# Substitutions in an antibody Fv modelled against a DUF3501 protein

The target was a DUF3501 family protein from Pseudomonadota, possibly a single domain of it.

Target sequence: MNTTTNKLTPQSLWTLEHYAKVRNKFREEMIKHKKNRMVRLGENLTLHFEDVETIKYQVQEILRIEKTFEEEGILEELEAYNPLIPDGSNFKCTMMIEYPNE

Starting Fv: VH: QVQLVQSGAEVKKPGASVKVSCKASGYTSAPHLNHWVRQAPGQGLEWMGYINSFSARTKYAQNFQDRVTMTRDTSISTAYMELSRLRSDDTAVYYCARIYFIGETDSMQYWGQGTTVTVSS VL: DIVMSQSPSSLSASVGDRVTITCKSSQSLEYKDNGDQLLAWYQQKPGKSPKLLIYWAPSLQSGVPDRFSGSGSGTDFTLTISSLQPEDFATYYCQQFFEGDTFGQGTKLEIK

In silico complex, binder last:
């Protein structure tokens, strides 16, 4: 478990131009990384444990989709996402409760 | 599967407004983009815009820019689309669709059941 | 605006046939020359919501049968059903997510 920081900054992120160049490799690595951080509890509940890398991926993807390149906009997204990064003394997870079609 | 549950059918007069809601049937705190797509009778799919669940940033299709407002209430995991100054050609099924970034895709994975809005004089 | 054009508008085929639907965009959907094609395919059955089949042009969505495949790059894209099944009766839409999110006009597939 590598939690060397509890916060992303604009300097932690690639620019949109650089992200376009590294995205395919980063995404492939992230897909593998996420497989080791998923826990299925019964039939309907999945926990996705977050870390700095999973949150960085989500931020980089949101910035790419929204085409946000200005520091003020980047800081707005980081303010929303940084609380999801564990601080080394906790676990943070995204919970998905999914139901069959009933 | 995450299921999106939309508010019920609406009948409106021209000039009125309609507000459609979209809520995940289970619980999720996952960040997502909530898209709205409509389909007029016998027609194809027409994208209206999205709202970011965390930042509340929106992007609207040009055709709707001056009439649509998208909002969300994170405490109840619900997104809203309001369309104002309704015309008869706004009669359609309105779908919400969500993209969750915990998956492997950035395409519209999850769709609501649709909300029929009928605008008639 | 990126225009998405599908062909054919409709077609009929028999169970077991190989079916091909094409989608053309008015400009390249490749993200910043990195090879990623920002195109998806959806299936919609009468009275139902659309269902994602294919994303990123060739990537199969989880739970979608492997008889569905996508291919193409730049401006030309293809959805293929390798062995048509009765449940594949539906309308199929391509969708670009390069700039905005526009859909093709749809291709109605009828099964004989």

The site was largely helical, covering parts of L16 to K34, Y57 to E66 and G73 to L84, along with the K67 loop and a strand from C93 to I97. Target residues carry no prefix, while H: and L: mark the antibody's heavy and light chains, each numbered sequentially.

All structures and effects came from prediction, and no binding was measured. Each candidate was built on the best design so far, called the reference, and compared with it.

## Candidate 1: H:Y50→E

In CDR-H2, H:Y50 rested against E66. Glutamate was predicted to weaken binding and was not kept. It put a negative charge beside E66, which also lost its salt bridge to H:R57, so repulsion was the likely cause.

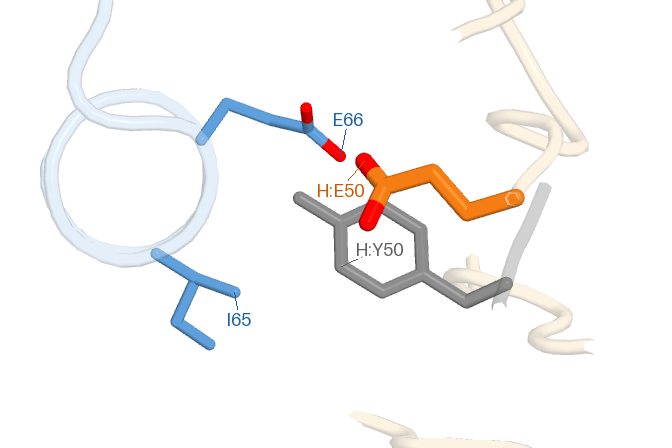
H:Y50→E near I65 and E66, with the old side chain gray, the new one orange and target residues blue. Dashes in these pictures mark polar contacts in a single prediction; the description keeps to bonds found in a majority of the models.

## Candidate 2: H:T28→L + H:Y50→F + L:D36→Y

H:T28 hydrogen-bonded to the M95 backbone and touched M96, H:Y50 met E66, and L:D36 formed a salt bridge with R23. The combination was predicted to be harmful and was dropped. No reliable pose emerged. Removing polar partners may have mattered, but no single substitution could be blamed.

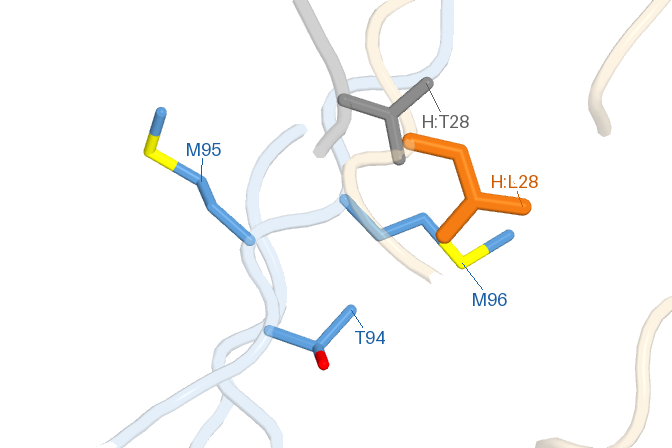
H:T28→L with T94, M95 and M96.

## Candidate 3: H:G26→N + L:Y31→L

H:G26 in CDR-H1 grazed I97 and Y99, while L:Y31 in CDR-L1 lay against A20 and R64. Predicted affinity hardly moved, and the reference stood. Asparagine remained peripheral and leucine only brushed R23, suggesting that the tyrosine's packing was dispensable.

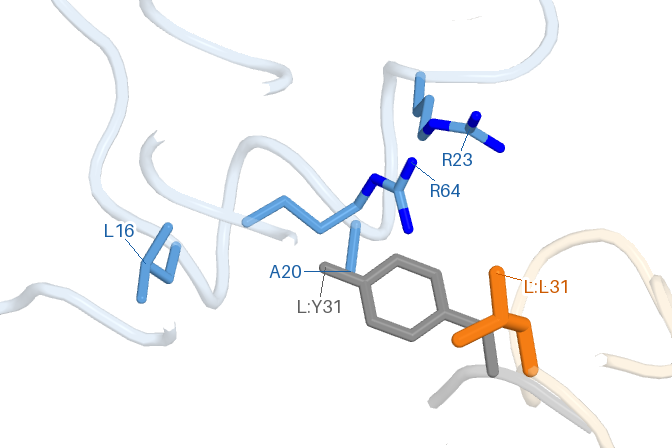
L:Y31→L with L16, A20, R23 and R64.

## Candidate 4: L:D33→Y

L:D33 in CDR-L1 had no lasting target contact. Predicted affinity rose, and this candidate became the reference. Tyrosine settled against L16 and E17 as contacts shifted elsewhere. Its ring probably offered useful packing while removing a negative charge from the vicinity of E17.

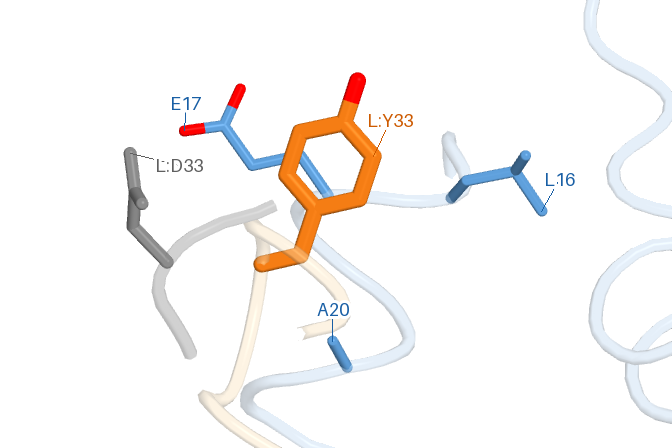
L:D33→Y with L16, E17 and A20, the old binder superimposed on the new pose.

## Candidate 5: H:G26→W + L:Y33→H

H:G26 skimmed I97 and Y99, and L:Y33 covered L16 and E17. The pair was predicted to be deleterious and was discarded. Tryptophan reached M96, while histidine met E17 and A20 but left L16. Losing that hydrophobic contact was a plausible cause, although the tryptophan could also have contributed.

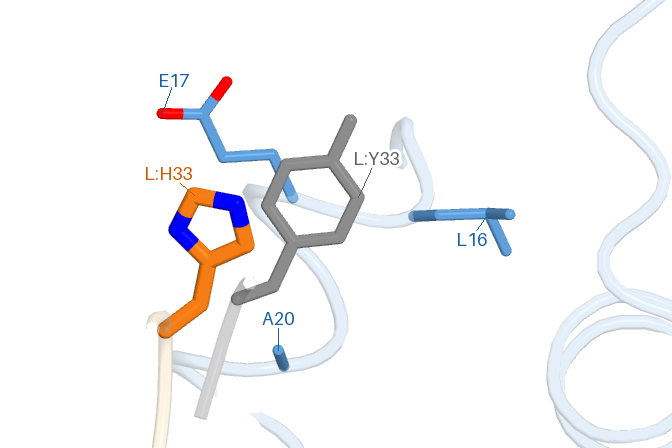
L:Y33→H with L16, E17 and A20.

## Candidate 6: H:G26→I

The same glycine, loosely adjoining I97 and Y99, was replaced alone. Isoleucine was predicted to be neutral and was not retained. It contacted M96 and E98, so extra packing at this edge apparently offered little.

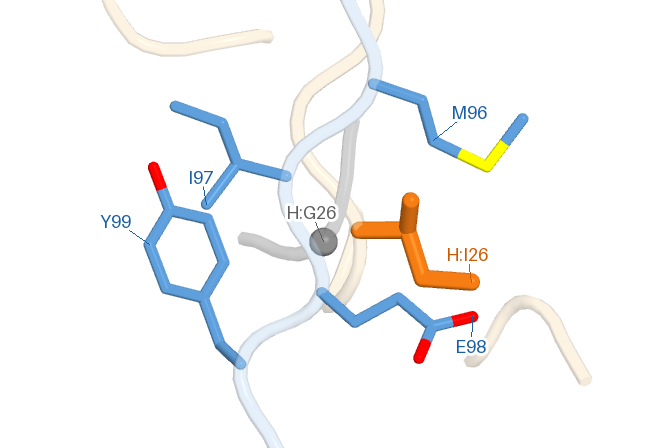
H:G26→I with M96, I97, E98 and Y99.

## Candidate 7: H:I102→T

H:I102 in CDR-H3 leaned on Y57 and Q58. The substitution was predicted to be harmless, leaving the reference unchanged. Threonine, also branched at its beta carbon, preserved the Y57 contact, which may have been enough.

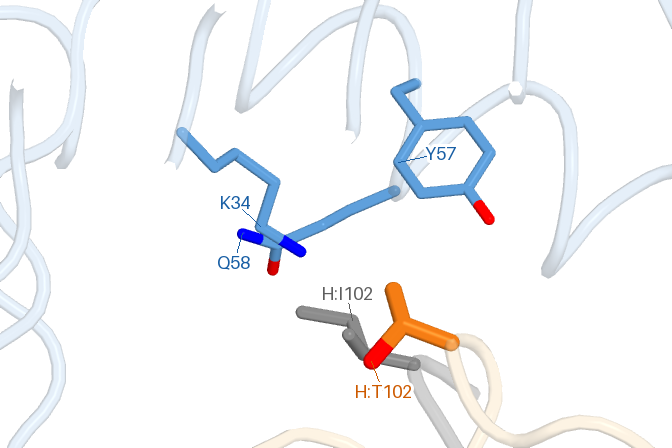
H:I102→T with K34, Y57 and Q58.

## Candidate 8: H:S29→T + H:R57→W + L:Y31→G

H:S29 hydrogen-bonded to the M95 backbone, H:R57 in CDR-H2 formed salt bridges with E66, E76 and E77, and L:Y31 brushed L16 and A20. Predicted affinity fell sharply, and the set was rejected. The complex could not be modelled with confidence. Tryptophan cannot pair with acids as arginine does, making it a likely culprit, though its effect was not isolated.

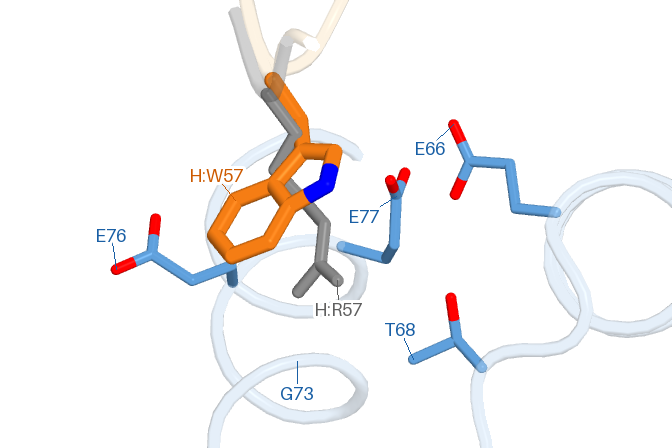
H:R57→W with E66, T68, G73, E76 and E77.

## Candidate 9: L:L38→Y

L:L38 in CDR-L1 made glancing contact with K67. Tyrosine was predicted to weaken binding, so leucine stayed. The larger ring only grazed R64 and K67, while L:Y33 lost its hold on L16, perhaps because the added bulk disturbed the loop.

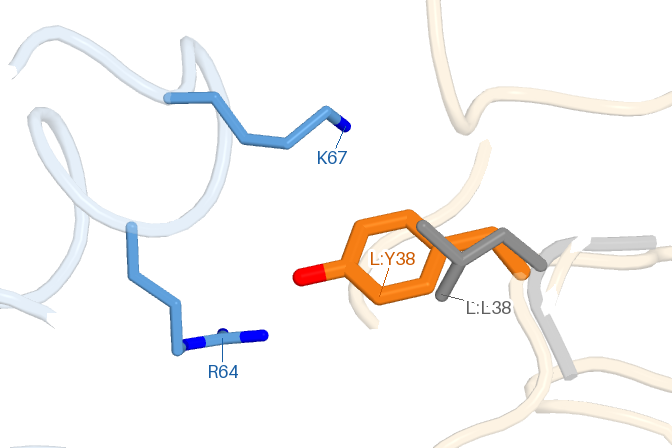
L:L38→Y with R64 and K67.

## Candidate 10: H:L33→D + L:L38→I + L:W56→Y

H:L33 in CDR-H1 sat against E66, L:L38 skimmed K67, and L:W56 in CDR-L2 lightly touched R23 and R64. Together the substitutions were predicted to be harmful, and none was kept. Isoleucine met K67 and tyrosine hydrogen-bonded to R64, but aspartate placed its charge beside E66. As in candidate 1, the salt bridge from H:R57 to E66 disappeared, again suggesting repulsion.

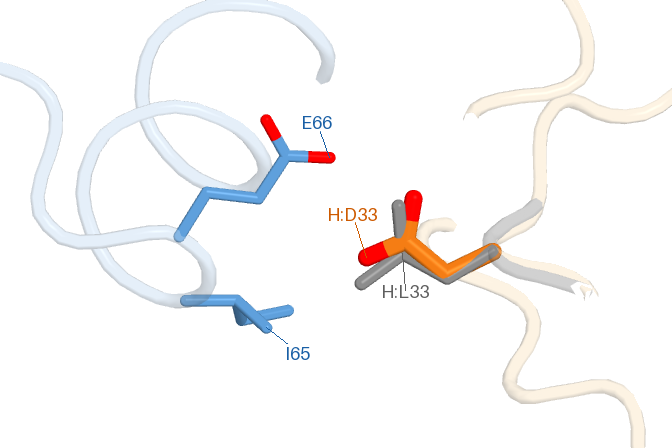
H:L33→D with I65 and E66.

## Candidate 11: H:A30→S

H:A30 in CDR-H1 lay just within reach of T94. Predicted affinity held steady, and the reference remained. Serine was equally peripheral, its hydroxyl apparently finding no target partner.

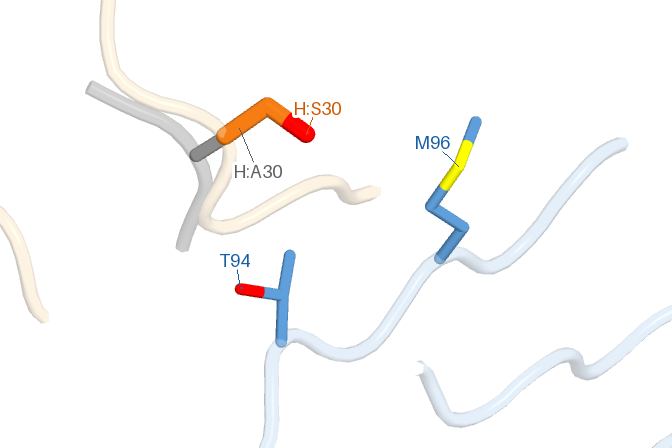
H:A30→S with T94 and M96.

## Candidate 12: H:Y27→N + H:A30→Q

In CDR-H1, H:Y27 loosely followed M95 to I97, and H:A30 bordered T94. This pair was predicted to be neutral and was not carried forward. Asparagine lay against M96, and glutamine brushed K34, Q58 and T94. The loop seemed to accommodate polar side chains without net benefit.

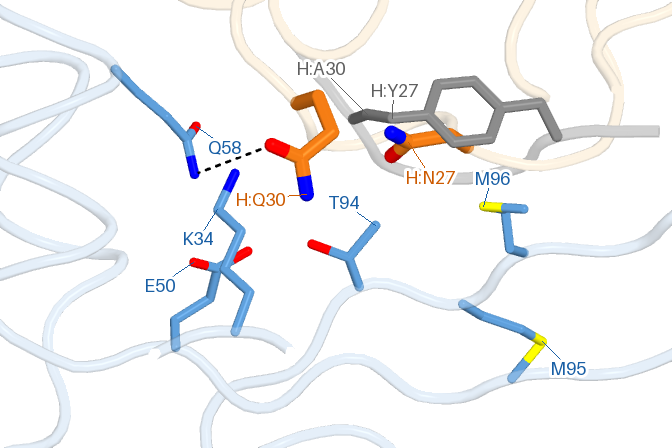
H:Y27→N + H:A30→Q with K34, Q58 and T94 to M96, the old binder superimposed on the new pose.

## Candidate 13: L:F97→W + L:F98→Y

In CDR-L3, the L:F97 backbone hydrogen-bonded to K67, which L:F98 also grazed. The exchange was predicted to be harmless but did not displace the reference. Both contacts persisted, consistent with a backbone bond that depended little on the type of ring.

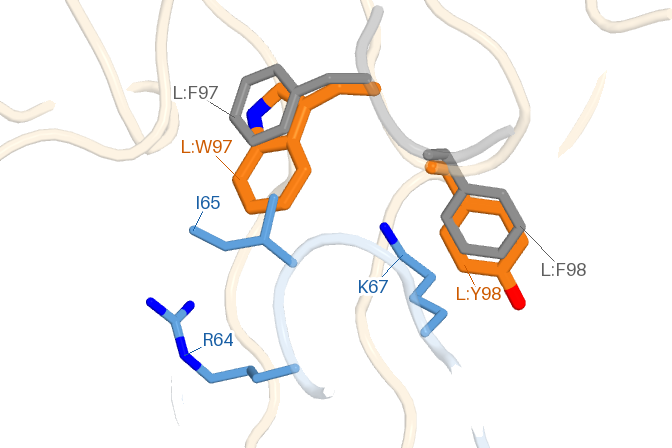
L:F97→W + L:F98→Y with R64, I65 and K67.

## Candidate 14: H:D106→W

H:D106 in CDR-H3 formed a salt bridge with R64 and touched I65. Predicted affinity fell, so aspartate was retained. Tryptophan lay across E61 and I65, but this packing probably could not repay the lost charge pair. H:I102 also parted from Q58.

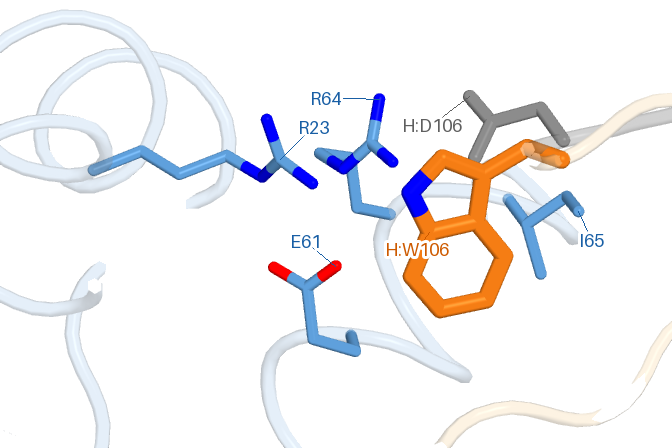
H:D106→W with R23, E61, R64 and I65.

## Candidate 15: H:F54→K + H:F101→V + H:G103→W

H:F54 in CDR-H2 contacted Y81 and L84. In CDR-H3, H:F101 rested on I62 and I65, while H:G103 had no stable partner. The set was predicted to strengthen binding and became the reference.

Lysine kept the Y81 contact, valine met E61, and tryptophan reached K34. H:D106 switched its salt bridge from R64 to R27. Lysine may have suited the acidic helix around E77 while packing through its hydrocarbon stem, but the individual contributions could not be separated.

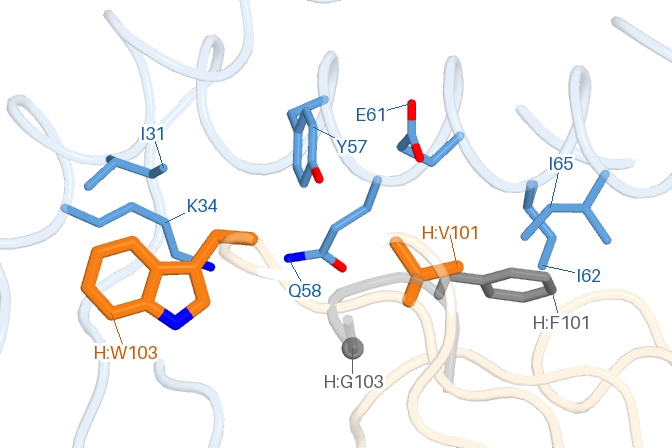
H:F101→V + H:G103→W with K34, Q58, E61, I62 and I65.

## Candidate 16: H:H32→Y + H:I102→T + L:Y33→E

H:H32 in CDR-H1 lacked a persistent contact, H:I102 now only skimmed Y57, and L:Y33 covered L16 and E17. The combination was predicted to be deleterious and was set aside. H:Y32 found no partner, the H:T102 backbone hydrogen-bonded to Y57, and L:E33 merely brushed K21. Since threonine had been tolerated earlier, losing the light-chain tyrosine was the likeliest explanation.

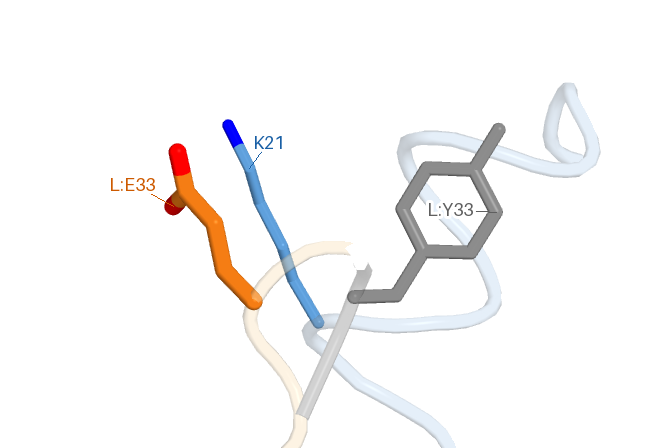
L:Y33→E with K21, the old binder superimposed on the new pose.

## Candidate 17: L:D101→Y

L:D101 in CDR-L3 did not consistently touch the target. Tyrosine was predicted to be helpful and entered the reference. It only grazed I65, while H:D106 returned from R27 to R64. So faint a contact did not explain the gain, which may have been indirect.

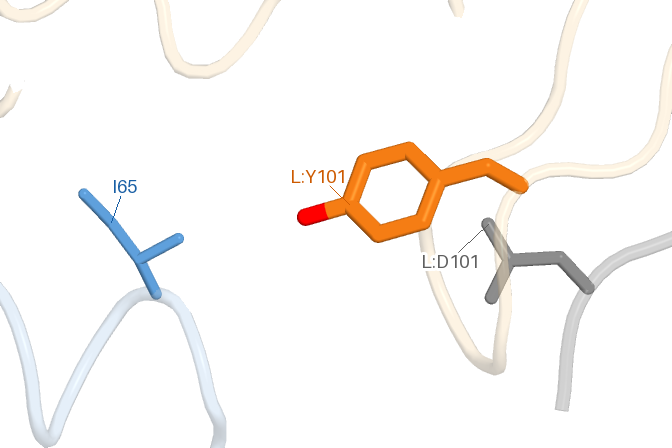
L:D101→Y with I65.

## Candidate 18: H:L33→N + H:W103→G

H:L33 lay against I62 and E66, while H:W103 no longer held a steady contact. The pair was predicted to be beneficial, and both substitutions were kept. Asparagine hydrogen-bonded to E66, and glycine lightly touched R27. H:P31 and H:V101 gained packing against Q58, as did H:I102 against E61.

Unlike the aspartate of candidate 10, a neutral amide could engage E66 without repulsion. Removing the tryptophan may also have let CDR-H3 settle, so neither substitution earned sole credit.

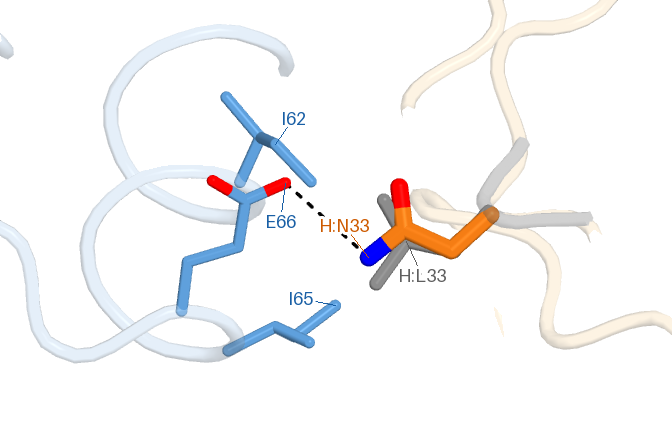
H:L33→N with I62, I65 and E66.

## The resulting design

Candidate 18 was the best overall, with a confidently modelled interface and predicted binding far better than at the start. It carried H:L33→N + H:F54→K + H:F101→V + L:D33→Y + L:D101→Y.

Final Fv: VH: QVQLVQSGAEVKKPGASVKVSCKASGYTSAPHNNHWVRQAPGQGLEWMGYINSKSARTKYAQNFQDRVTMTRDTSISTAYMELSRLRSDDTAVYYCARIYVIGETDSMQYWGQGTTVTVSS VL: DIVMSQSPSSLSASVGDRVTITCKSSQSLEYKYNGDQLLAWYQQKPGKSPKLLIYWAPSLQSGVPDRFSGSGSGTDFTLTISSLQPEDFATYYCQQFFEGYTFGQGTKLEIK

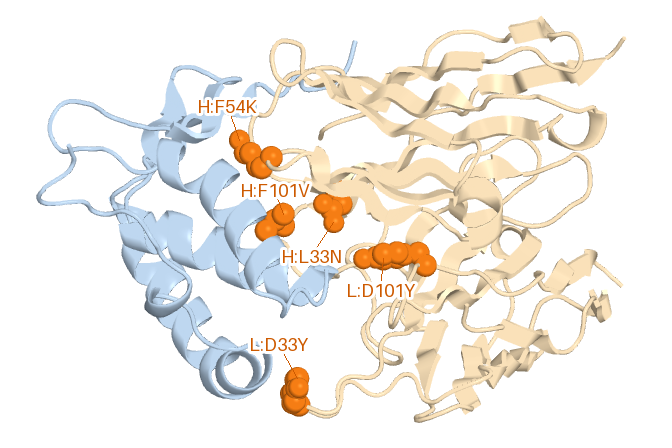
The final complex, with the target pale blue, the binder pale orange and side chains differing from the start as orange spheres.

## What the target wanted from a binder

The predictions favored positive charge and hydrogen-bond donors facing E66, E76 and E77, supplied by H:R57, H:N33, H:N52 and H:S55. They also favored an acid at H:D106 opposite R64, and tyrosine at L:Y33 over L16 and E17. L:Y101 was preferred to aspartate for less evident reasons.

Backbone hydrogen bonds joined CDR-H1 to M95 and I97, and CDR-L3 to K67, with some freedom of side chain in both loops. H:V101 and H:I102 set branched side chains against the helix around Q58 and E61, while H:K54 lay along Y81 and L84.

The predictions disfavored acids beside E66, bulky rings in place of H:D106 or L:L38, and combinations that removed H:R57 or L:Y33.